# Shaping a minibinder against a VOC domain-containing protein

The starting design was a 77-residue minibinder whose long loop and second helix lay against strands and loops of a VOC domain-containing protein from Chromobacteriaceae.

Target sequence: MQDVLPNKETIMSPFVHWFEIPVTDFERAVAFYQQVFATTLRCRDFMGERNAVFTQADGSSQGCLLASPRLRPAAQGCRLYLDGGADVATLLARVPAAGGQVVLEKTALPEGLGHIGQFADPDGNIIGVHSAP

Starting binder: SASNELYRRFSELVKRYVEEKGIKLDFPIDVDEDYSDVSPEALLIMFLSFARTLPEEYSEELARLLREEYRRFKREQ

Co-folded model of the target and the binder:
């Protein structure tokens, strides 16, 4: 691959500065997302509300699970597509045992754009995932 | 880190504000908690969201103070 143009690492500001996935039963939600994404979330309280932060390998984060009476789970609304790892099928296979439901099985995108899927978490949020080809 | 410095400044501002206004919180504020994993922009969003949980007479004022503090922080960077 020729390095004629700046790669994605030189593009400065991301459009997503912070996302929040509302949850009701915080411990249940943390266990679900940790199992499905095979990762550990960093849990803490922020101003009296429970947060579980998704941490990337470089130690940074762009969002969290949030337990708050002002933000309710929903199946409709904005749809996040989170990192599905090497293969969304592997992630989606963990969803039922973790307490969720697969909504869209691994689906190929055209032109080598990879694959997507969707799941419902225990609160009914519908979350997308994407893996590269 | 820059995020930890901003978190400390924002949390100290909130602590002073609630004390001066006689607002009782049912949670402690740890000004030294590690927020190095959260960008300064995300911290501002989070603190502005908290300000909106307060009664309207305090909410707008605290939000103005937080935005002003953020502007000072950015000028120092």
């Amino acid at each position: 691959m020729q390095d004629v143009l700046p790669n994605k690492e030189t593009i400065m500001s991301p459009f997503v500065h912070w996302f929040e996935i509302p949850v009701t039963d915080f411990e249940r939600a943390v266990a679900f997302y940790q199992q499905v994404f095979a990762t550990t979330l960093r849990c803490r309280d922020f101003m009296g509300e429970r947060n579980a932060v998704f941490t990337q390998a470089d130690g940074s984060s762009q969002g969290c699970l949030l337990a708050s009476p002002r933000l309710r789970p929903a199946a409709q609304g904005c749809r996040l597509y989170l990192d599905g790892g090497a293969d969304v099928a592997t992630l989606l296979a963990r969803v039922p045992a973790a307490g969720g439901q697969v909504v869209l099985e691994k689906t190929a995108l055209p032109e080598g754009l990879g694959h997507i899927g969707q799941f419902a978490d225990p609160d009914g949020n519908i979350i997308g995932v994407h893996s590269a080809p | 880190s820059a995020s930890n410095e901003l978190y400390r400044r924002f949390s100290e501002l909130v602590k002073r504000y609630v004390e001066e206004k006689g607002i009782k919180l049912d949670f402690p504020i740890d000004v030294d908690e590690d927020y190095s994993d959260v960008s300064p922009e995300a911290l501002l969003i989070m603190f502005l969201s908290f300000a909106r949980t307060l009664p309207e007479e305090y909410s707008e004022e605290l939000a103005r103070l937080l935005r002003e503090e953020y502007r000072r922080f950015k000028r120092e960077q």

All structures and binding effects described here came from computation, not experiment.

In the binder's loop, Asp34 formed a salt bridge with target Arg42, and Asp37 paired with target Arg42 and Arg44. Much of the remaining interface was nonpolar. Binder Val38, Ala42 and Met46 covered target Trp18, while binder Tyr7, Phe27, Ile29, Tyr35, Phe47 and Phe50 gathered around target Phe46 and Met47. Each round below altered the best design so far and was compared with it.

## Round 1: Phe27Tyr/Val38Ile/Ser39Lys/Glu41Met

These changes left the modelled interaction about as strong as before, and were not kept. In the loop, the larger Ile38 reached target Val53 as well as Trp18, while Lys39 only grazed the target. Met41, in helix 2, settled against target His17. However, Tyr27 lost touch with target Met47, and binder Tyr7 left target Phe46. The gains and losses may have cancelled.

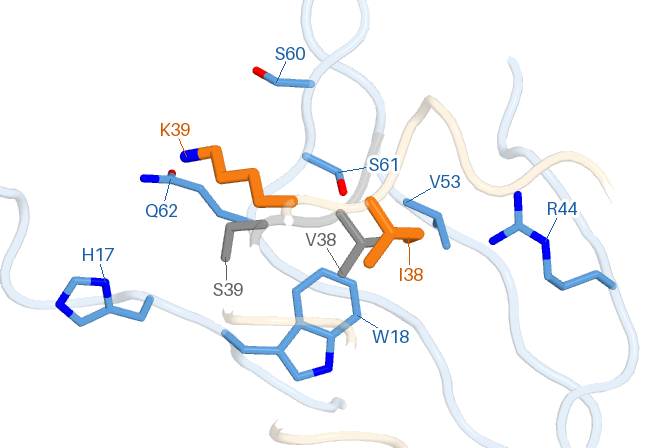
Val38Ile and Ser39Lys near target Trp18, Val53, Ser61 and Gln62, with old side chains gray, new ones orange and target residues blue. These views use one predicted model apiece and draw its polar contacts as dashes; some don't hold up in repeat predictions, and the text doesn't count them.

## Round 2: Asp37Gly/Ala42Asp

The modelled interaction became far weaker, and the variant could not be placed reliably on the target. Glycine removed the loop carboxylate that had paired with target Arg42 and Arg44. Aspartate put a charge in helix 2 where a small methyl group had met target Trp18. Either could plausibly have disrupted the interface, and both were discarded.

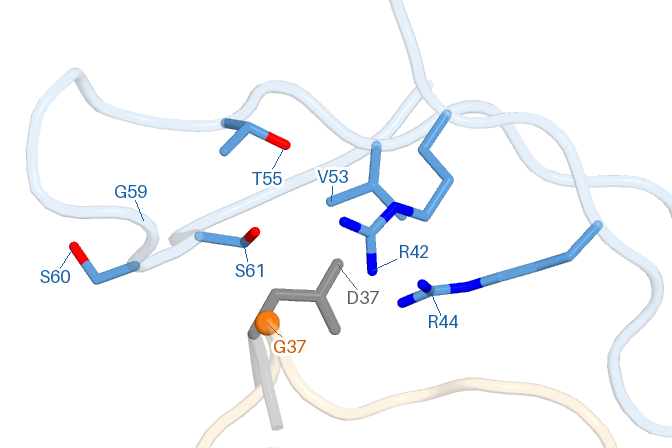
Asp37Gly beside target Arg42, Arg44 and Ser61.

## Round 3: Ile29Gln/Glu41Ser

This pair also greatly weakened the modelled interaction, leaving no trustworthy bound arrangement, and was dropped. Binder Ile29 had rested against target Met47, whereas Glu41 had only brushed target His17. A polar amide beside methionine is a plausible culprit, but the two changes were not separated.

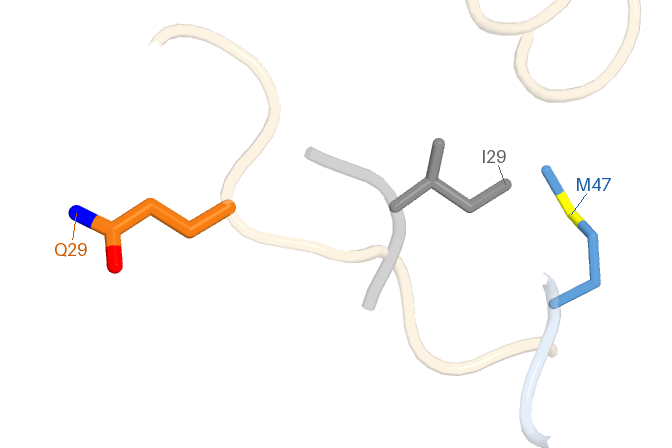
Ile29Gln near target Met47, with the variant laid onto the earlier design's pose.

## Round 4: Glu33Asp

With this change, the modelled interaction was essentially unchanged. The binder's loop glutamate had skimmed target Arg44 and Asp45, and the shorter aspartate skimmed only Asp45. Trimming such a marginal contact while preserving the charge apparently mattered little. Glu33 stayed.

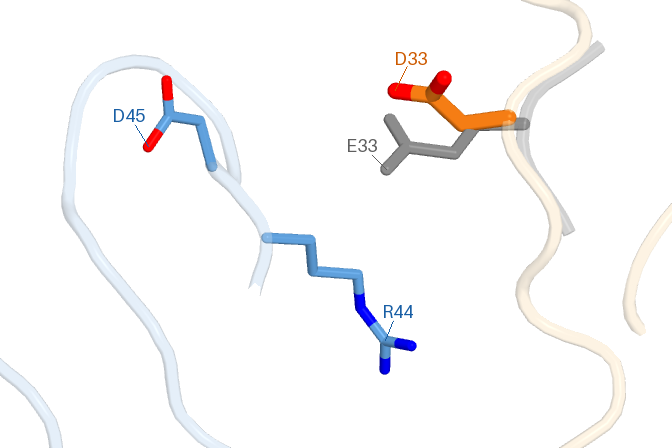
Glu33Asp beside target Arg44 and Asp45.

## Round 5: Tyr35Trp

Tryptophan strengthened the modelled interaction and was carried forward. Like the tyrosine, it lay against target Arg44 and Phe46, but it also reached Asn51. Nearby, binder Asp34 gained a backbone hydrogen bond to target Arg44, and Asp37 gained a hydrogen bond to target Thr55. A broad indole suits both arginine and aromatic neighbours, and it may have seated the whole loop more snugly.

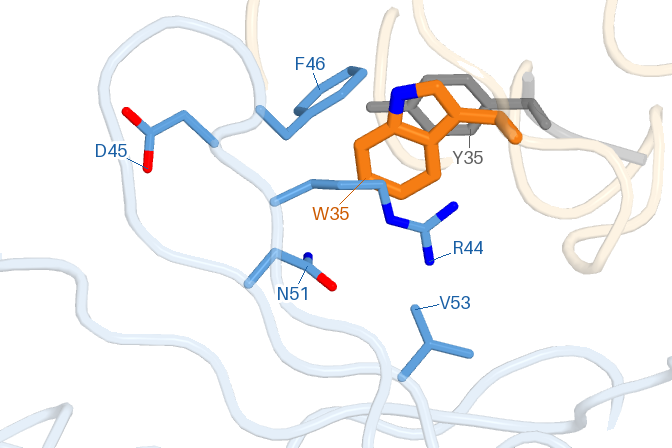
Tyr35Trp among target Arg44, Phe46 and Asn51.

## Round 6: Trp35Tyr/Ser59Ala/Arg67Glu/Arg71Glu

The modelled interaction weakened, so the set was rejected. Tyr35 made a hydrogen bond to the backbone of target Asp45 but no longer reached Asn51, and binder Asp37 lost hydrogen bonds to target Thr55 and Ser61. This fitted the earlier preference for tryptophan. The three helix 3 changes made no lasting target contact, but could also have contributed.

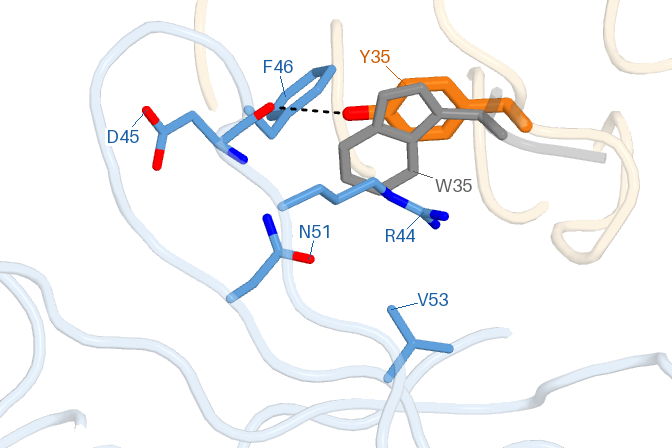
Trp35Tyr among target Arg44, Asp45, Phe46 and Asn51.

## Round 7: Ile45Leu/Met46Arg/Ala63Met/Arg72Lys

Together these gave a stronger modelled interaction, and all four were kept. In helix 2, Arg46 preserved methionine's contacts with target Trp18 and Phe46 while adding a salt bridge to Glu20 and a hydrogen bond to Asn51. Arginine can lay its long stem along rings and offer its tip to polar groups. That makes it the likeliest contributor, though it was not tested alone. Binder Leu45 only grazed target His17, and Met63 and Lys72 had no persistent contacts.

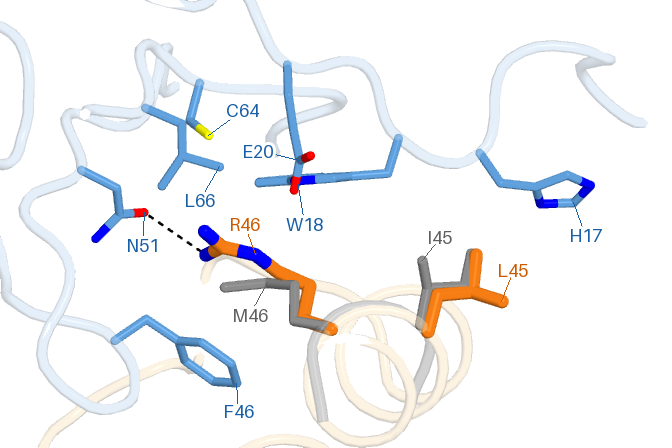
Met46Arg and Ile45Leu near target His17, Trp18, Glu20, Phe46 and Asn51.

## Round 8: Phe27Tyr/Asp37Glu

A weaker modelled interaction followed, and neither loop change was retained. Tyr27 added a hydrogen bond to the backbone of target Met47. Glu37 still paired with target Arg42 and Arg44, but traded the Thr55 hydrogen bond for contact with Ser60. The longer acid may have fitted less well, although the tyrosine could share responsibility.

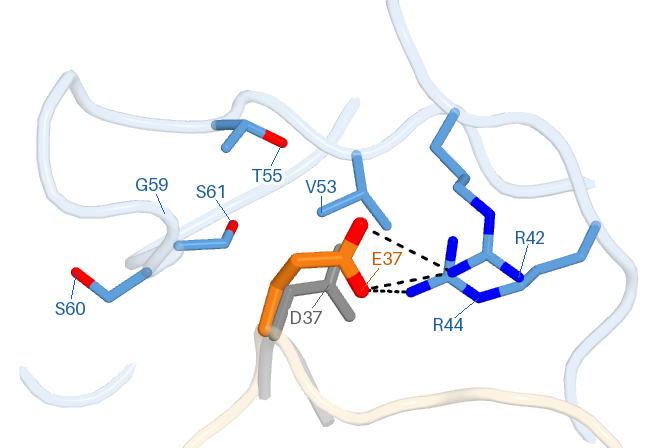
Asp37Glu near target Arg42, Arg44, Thr55 and Ser60.

## Round 9: Ser36Met/Phe47Tyr

The pair weakened the modelled interaction and was set aside. In the loop, Met36 grazed target Gly59 just as serine had. In helix 2, Tyr47 met target Phe46 and Met47 just as phenylalanine had. Burying a hydroxyl can be costly, but the contacts themselves did not explain the loss.

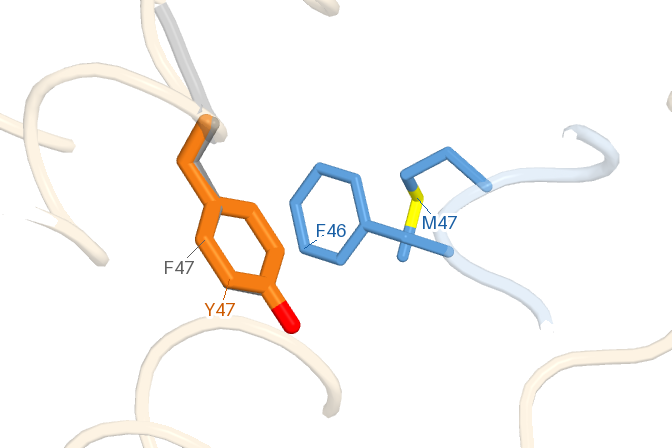
Phe47Tyr against target Phe46 and Met47.

## Round 10: Phe10Leu/Ser49Lys

Here the modelled interaction grew stronger, and both changes were adopted. Ser49 in helix 2 had made no consistent target contact, but the longer, positive lysine formed a salt bridge with target Glu20. Binder Arg46 gave up its own bridge to that residue, so Glu20 switched partners. Lysine may have been better placed, or Leu10 in helix 1 may have helped indirectly, without a stable target contact.

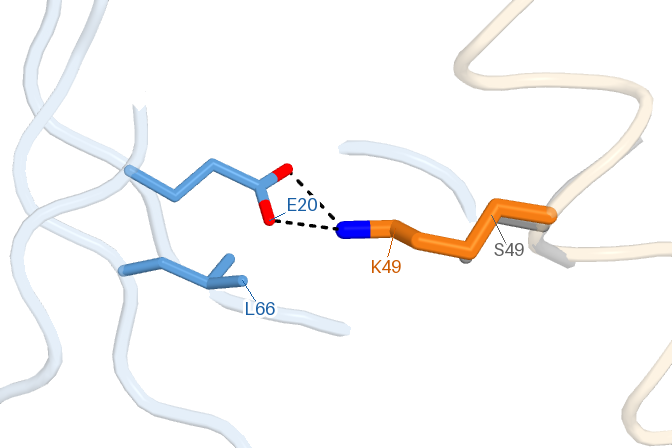
Ser49Lys near target Glu20 and Leu66.

## Round 11: Tyr7Val/Asp37Gln

The modelled interaction was much weaker with these changes, which were discarded. Val7 in helix 1 no longer reached target Phe46. Gln37 kept the hydrogen bonds to target Thr55 and Ser61, but its neutral amide could not form salt bridges with Arg42 and Arg44. Hydrogen bonding probably could not replace charge here, though the lost aromatic contact may also have mattered.

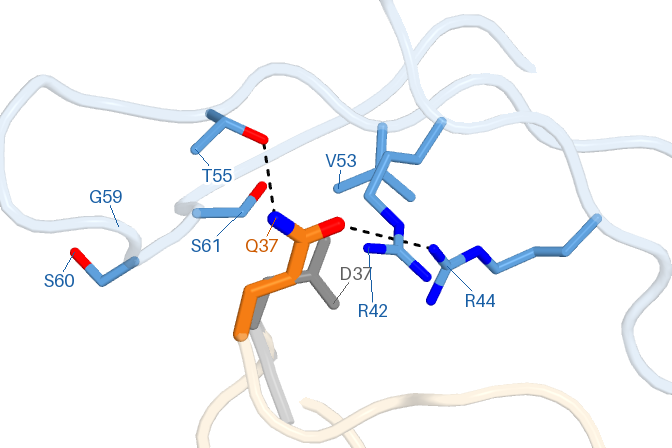
Asp37Gln near target Arg42, Arg44, Thr55 and Ser61.

## Round 12: Arg67Glu

On its own, this charge reversal weakened the modelled interaction, so Arg67 remained. Neither side chain at this helix 3 position held a target contact, leaving no direct explanation. Effects on the binder's fold or overall charge were possible. The result also cautioned against blaming round 6, which included this change, entirely on Trp35Tyr.

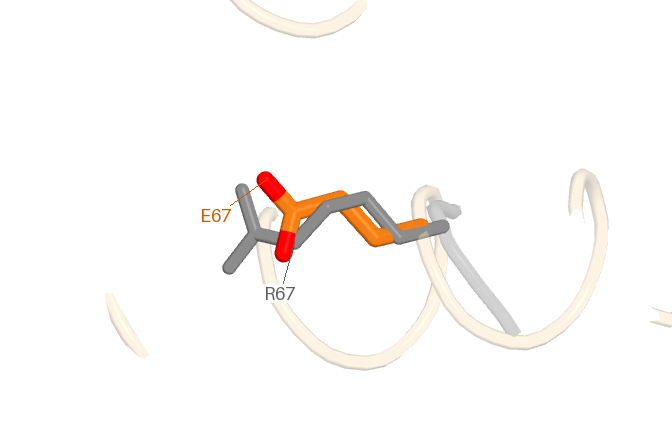
Arg67Glu, with no target residue close enough to be drawn.

## Round 13: Tyr7Met/Leu45Ile

These changes made the modelled interaction weaker and were not kept. Met7 still touched target Phe46, while Ile45 leaned on target His17 where leucine had brushed Trp18. No major contact disappeared, so the cause was unclear. A flexible methionine may have been a poorer partner for the target's ring than tyrosine.

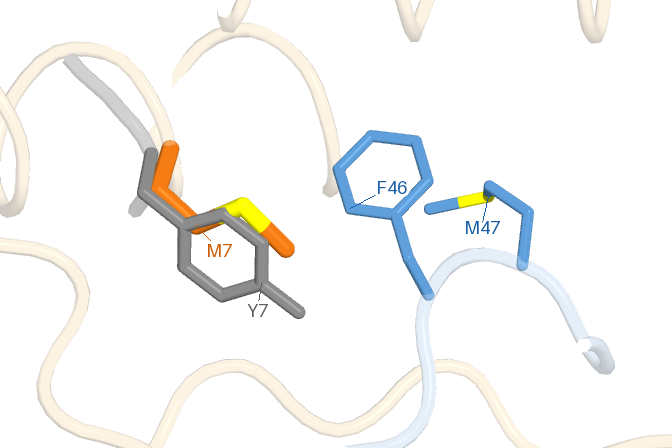
Tyr7Met near target Phe46 and Met47.

## Round 14: Glu41Gln/Phe47Thr

The modelled interaction strengthened, and both helix 2 changes were carried forward. Gln41 rested against target His17 and formed a hydrogen bond with it, where glutamate had made only glancing contact. The small Thr47 largely withdrew from target Phe46 and Met47, and binder Ile29 loosened from Met47. Meanwhile, binder Leu43 met target Phe46 and Leu45 met target Trp18. Removing the ring may have let the helix settle differently, but its share cannot be separated from glutamine's.

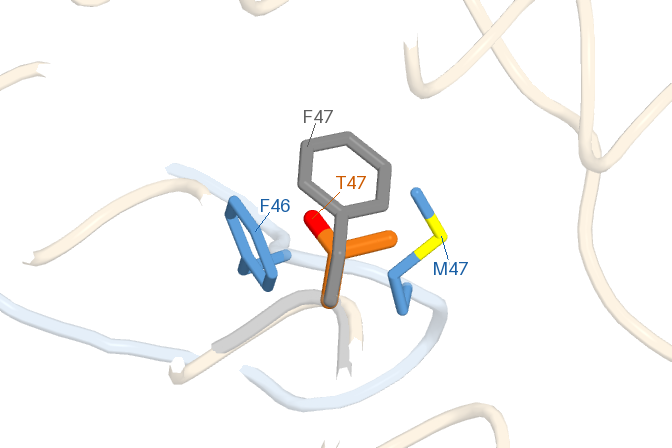
Phe47Thr beside target Phe46 and Met47.

## Round 15: Val14Ile/Phe27Tyr/Ile29Val/Arg46Trp

This set produced a far weaker modelled interaction and was rejected. Binder Ile14, Tyr27 and Val29 all contacted target Met47. Trp46 touched target Trp18, Phe46 and Asn51, but lacked arginine's hydrogen bond to Asn51. Binder Trp35, Leu43 and Leu45 each lost a target contact, suggesting that the rigid indole may have crowded its neighbours. The other changes could also have played a part.

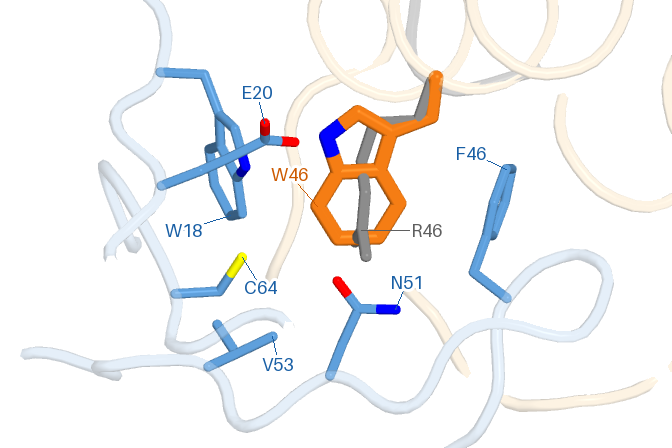
Arg46Trp among target Trp18, Glu20, Phe46 and Asn51.

## Round 16: Asp34Glu/Trp35Phe

The modelled interaction weakened sharply, and the pair was dropped. Glu34 lost aspartate's salt bridge and backbone hydrogen bond to target Arg42. Phe35 still met target Arg44 and Phe46, but no longer Asp45 or Asn51. Binder Val38 also slipped away from target Val53. A longer acid beside a smaller ring apparently loosened the loop's fit.

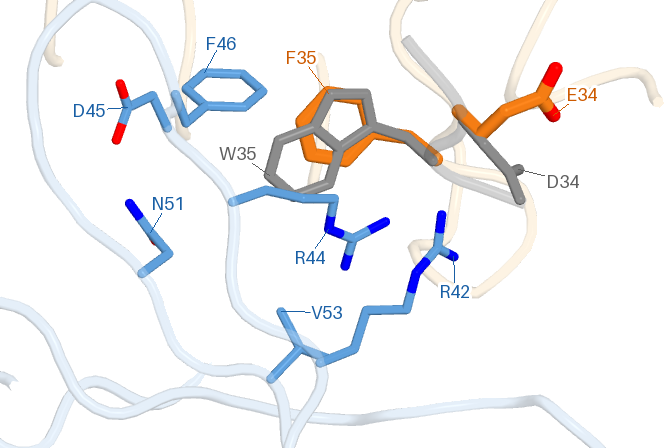
Trp35Phe and Asp34Glu near target Arg42, Arg44, Phe46 and Asn51.

## The resulting design

The best design overall came from round 14 and carried Phe10Leu/Tyr35Trp/Glu41Gln/Ile45Leu/Met46Arg/Phe47Thr/Ser49Lys/Ala63Met/Arg72Lys. Its modelled interaction was far stronger than that of the starting design, and its interface was predicted with confidence.

Final binder: SASNELYRRLSELVKRYVEEKGIKLDFPIDVDEDWSDVSPQALLLRTLKFARTLPEEYSEELMRLLREEYRKFKREQ

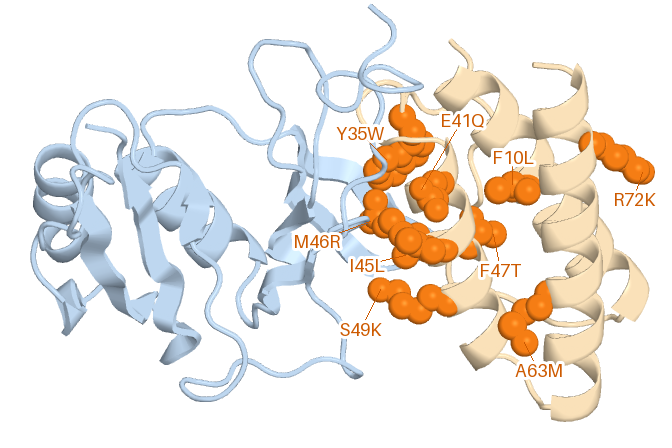
The whole final complex, with the target pale blue, the binder pale orange and side chains that differ from the start as orange spheres.

## What this target wants from a binder

In the binder's loop, the predictions favored short acids at positions 34 and 37, facing target Arg42 and Arg44. Between them they favored Trp35, spanning target Arg44, Phe46 and Asn51. This was the only improvement traced to a single change.

Along helix 2, the favored design covered target Trp18 with Ala42, Leu45 and the stem of Arg46, helped by Val38 from the loop. Polar groups had specific partners: Gln41 with target His17, Arg46 with target Asn51, and Lys49 with target Glu20. Binder Tyr7 and Leu43 met target Phe46, and binder Phe27 and Phe50 met target Met47. Binder position 47 did not need a ring, at least alongside Gln41.

The predictions argued against lengthening the loop's acids, neutralizing Asp37, shrinking Trp35, replacing Tyr7, or putting tryptophan at binder position 46. They also disfavored a polar side chain at binder position 29 and an acid at 42. Most of these warnings came from combined changes and remain tentative. Arg67Glu was unfavorable by itself, so even positions away from the interface deserve care.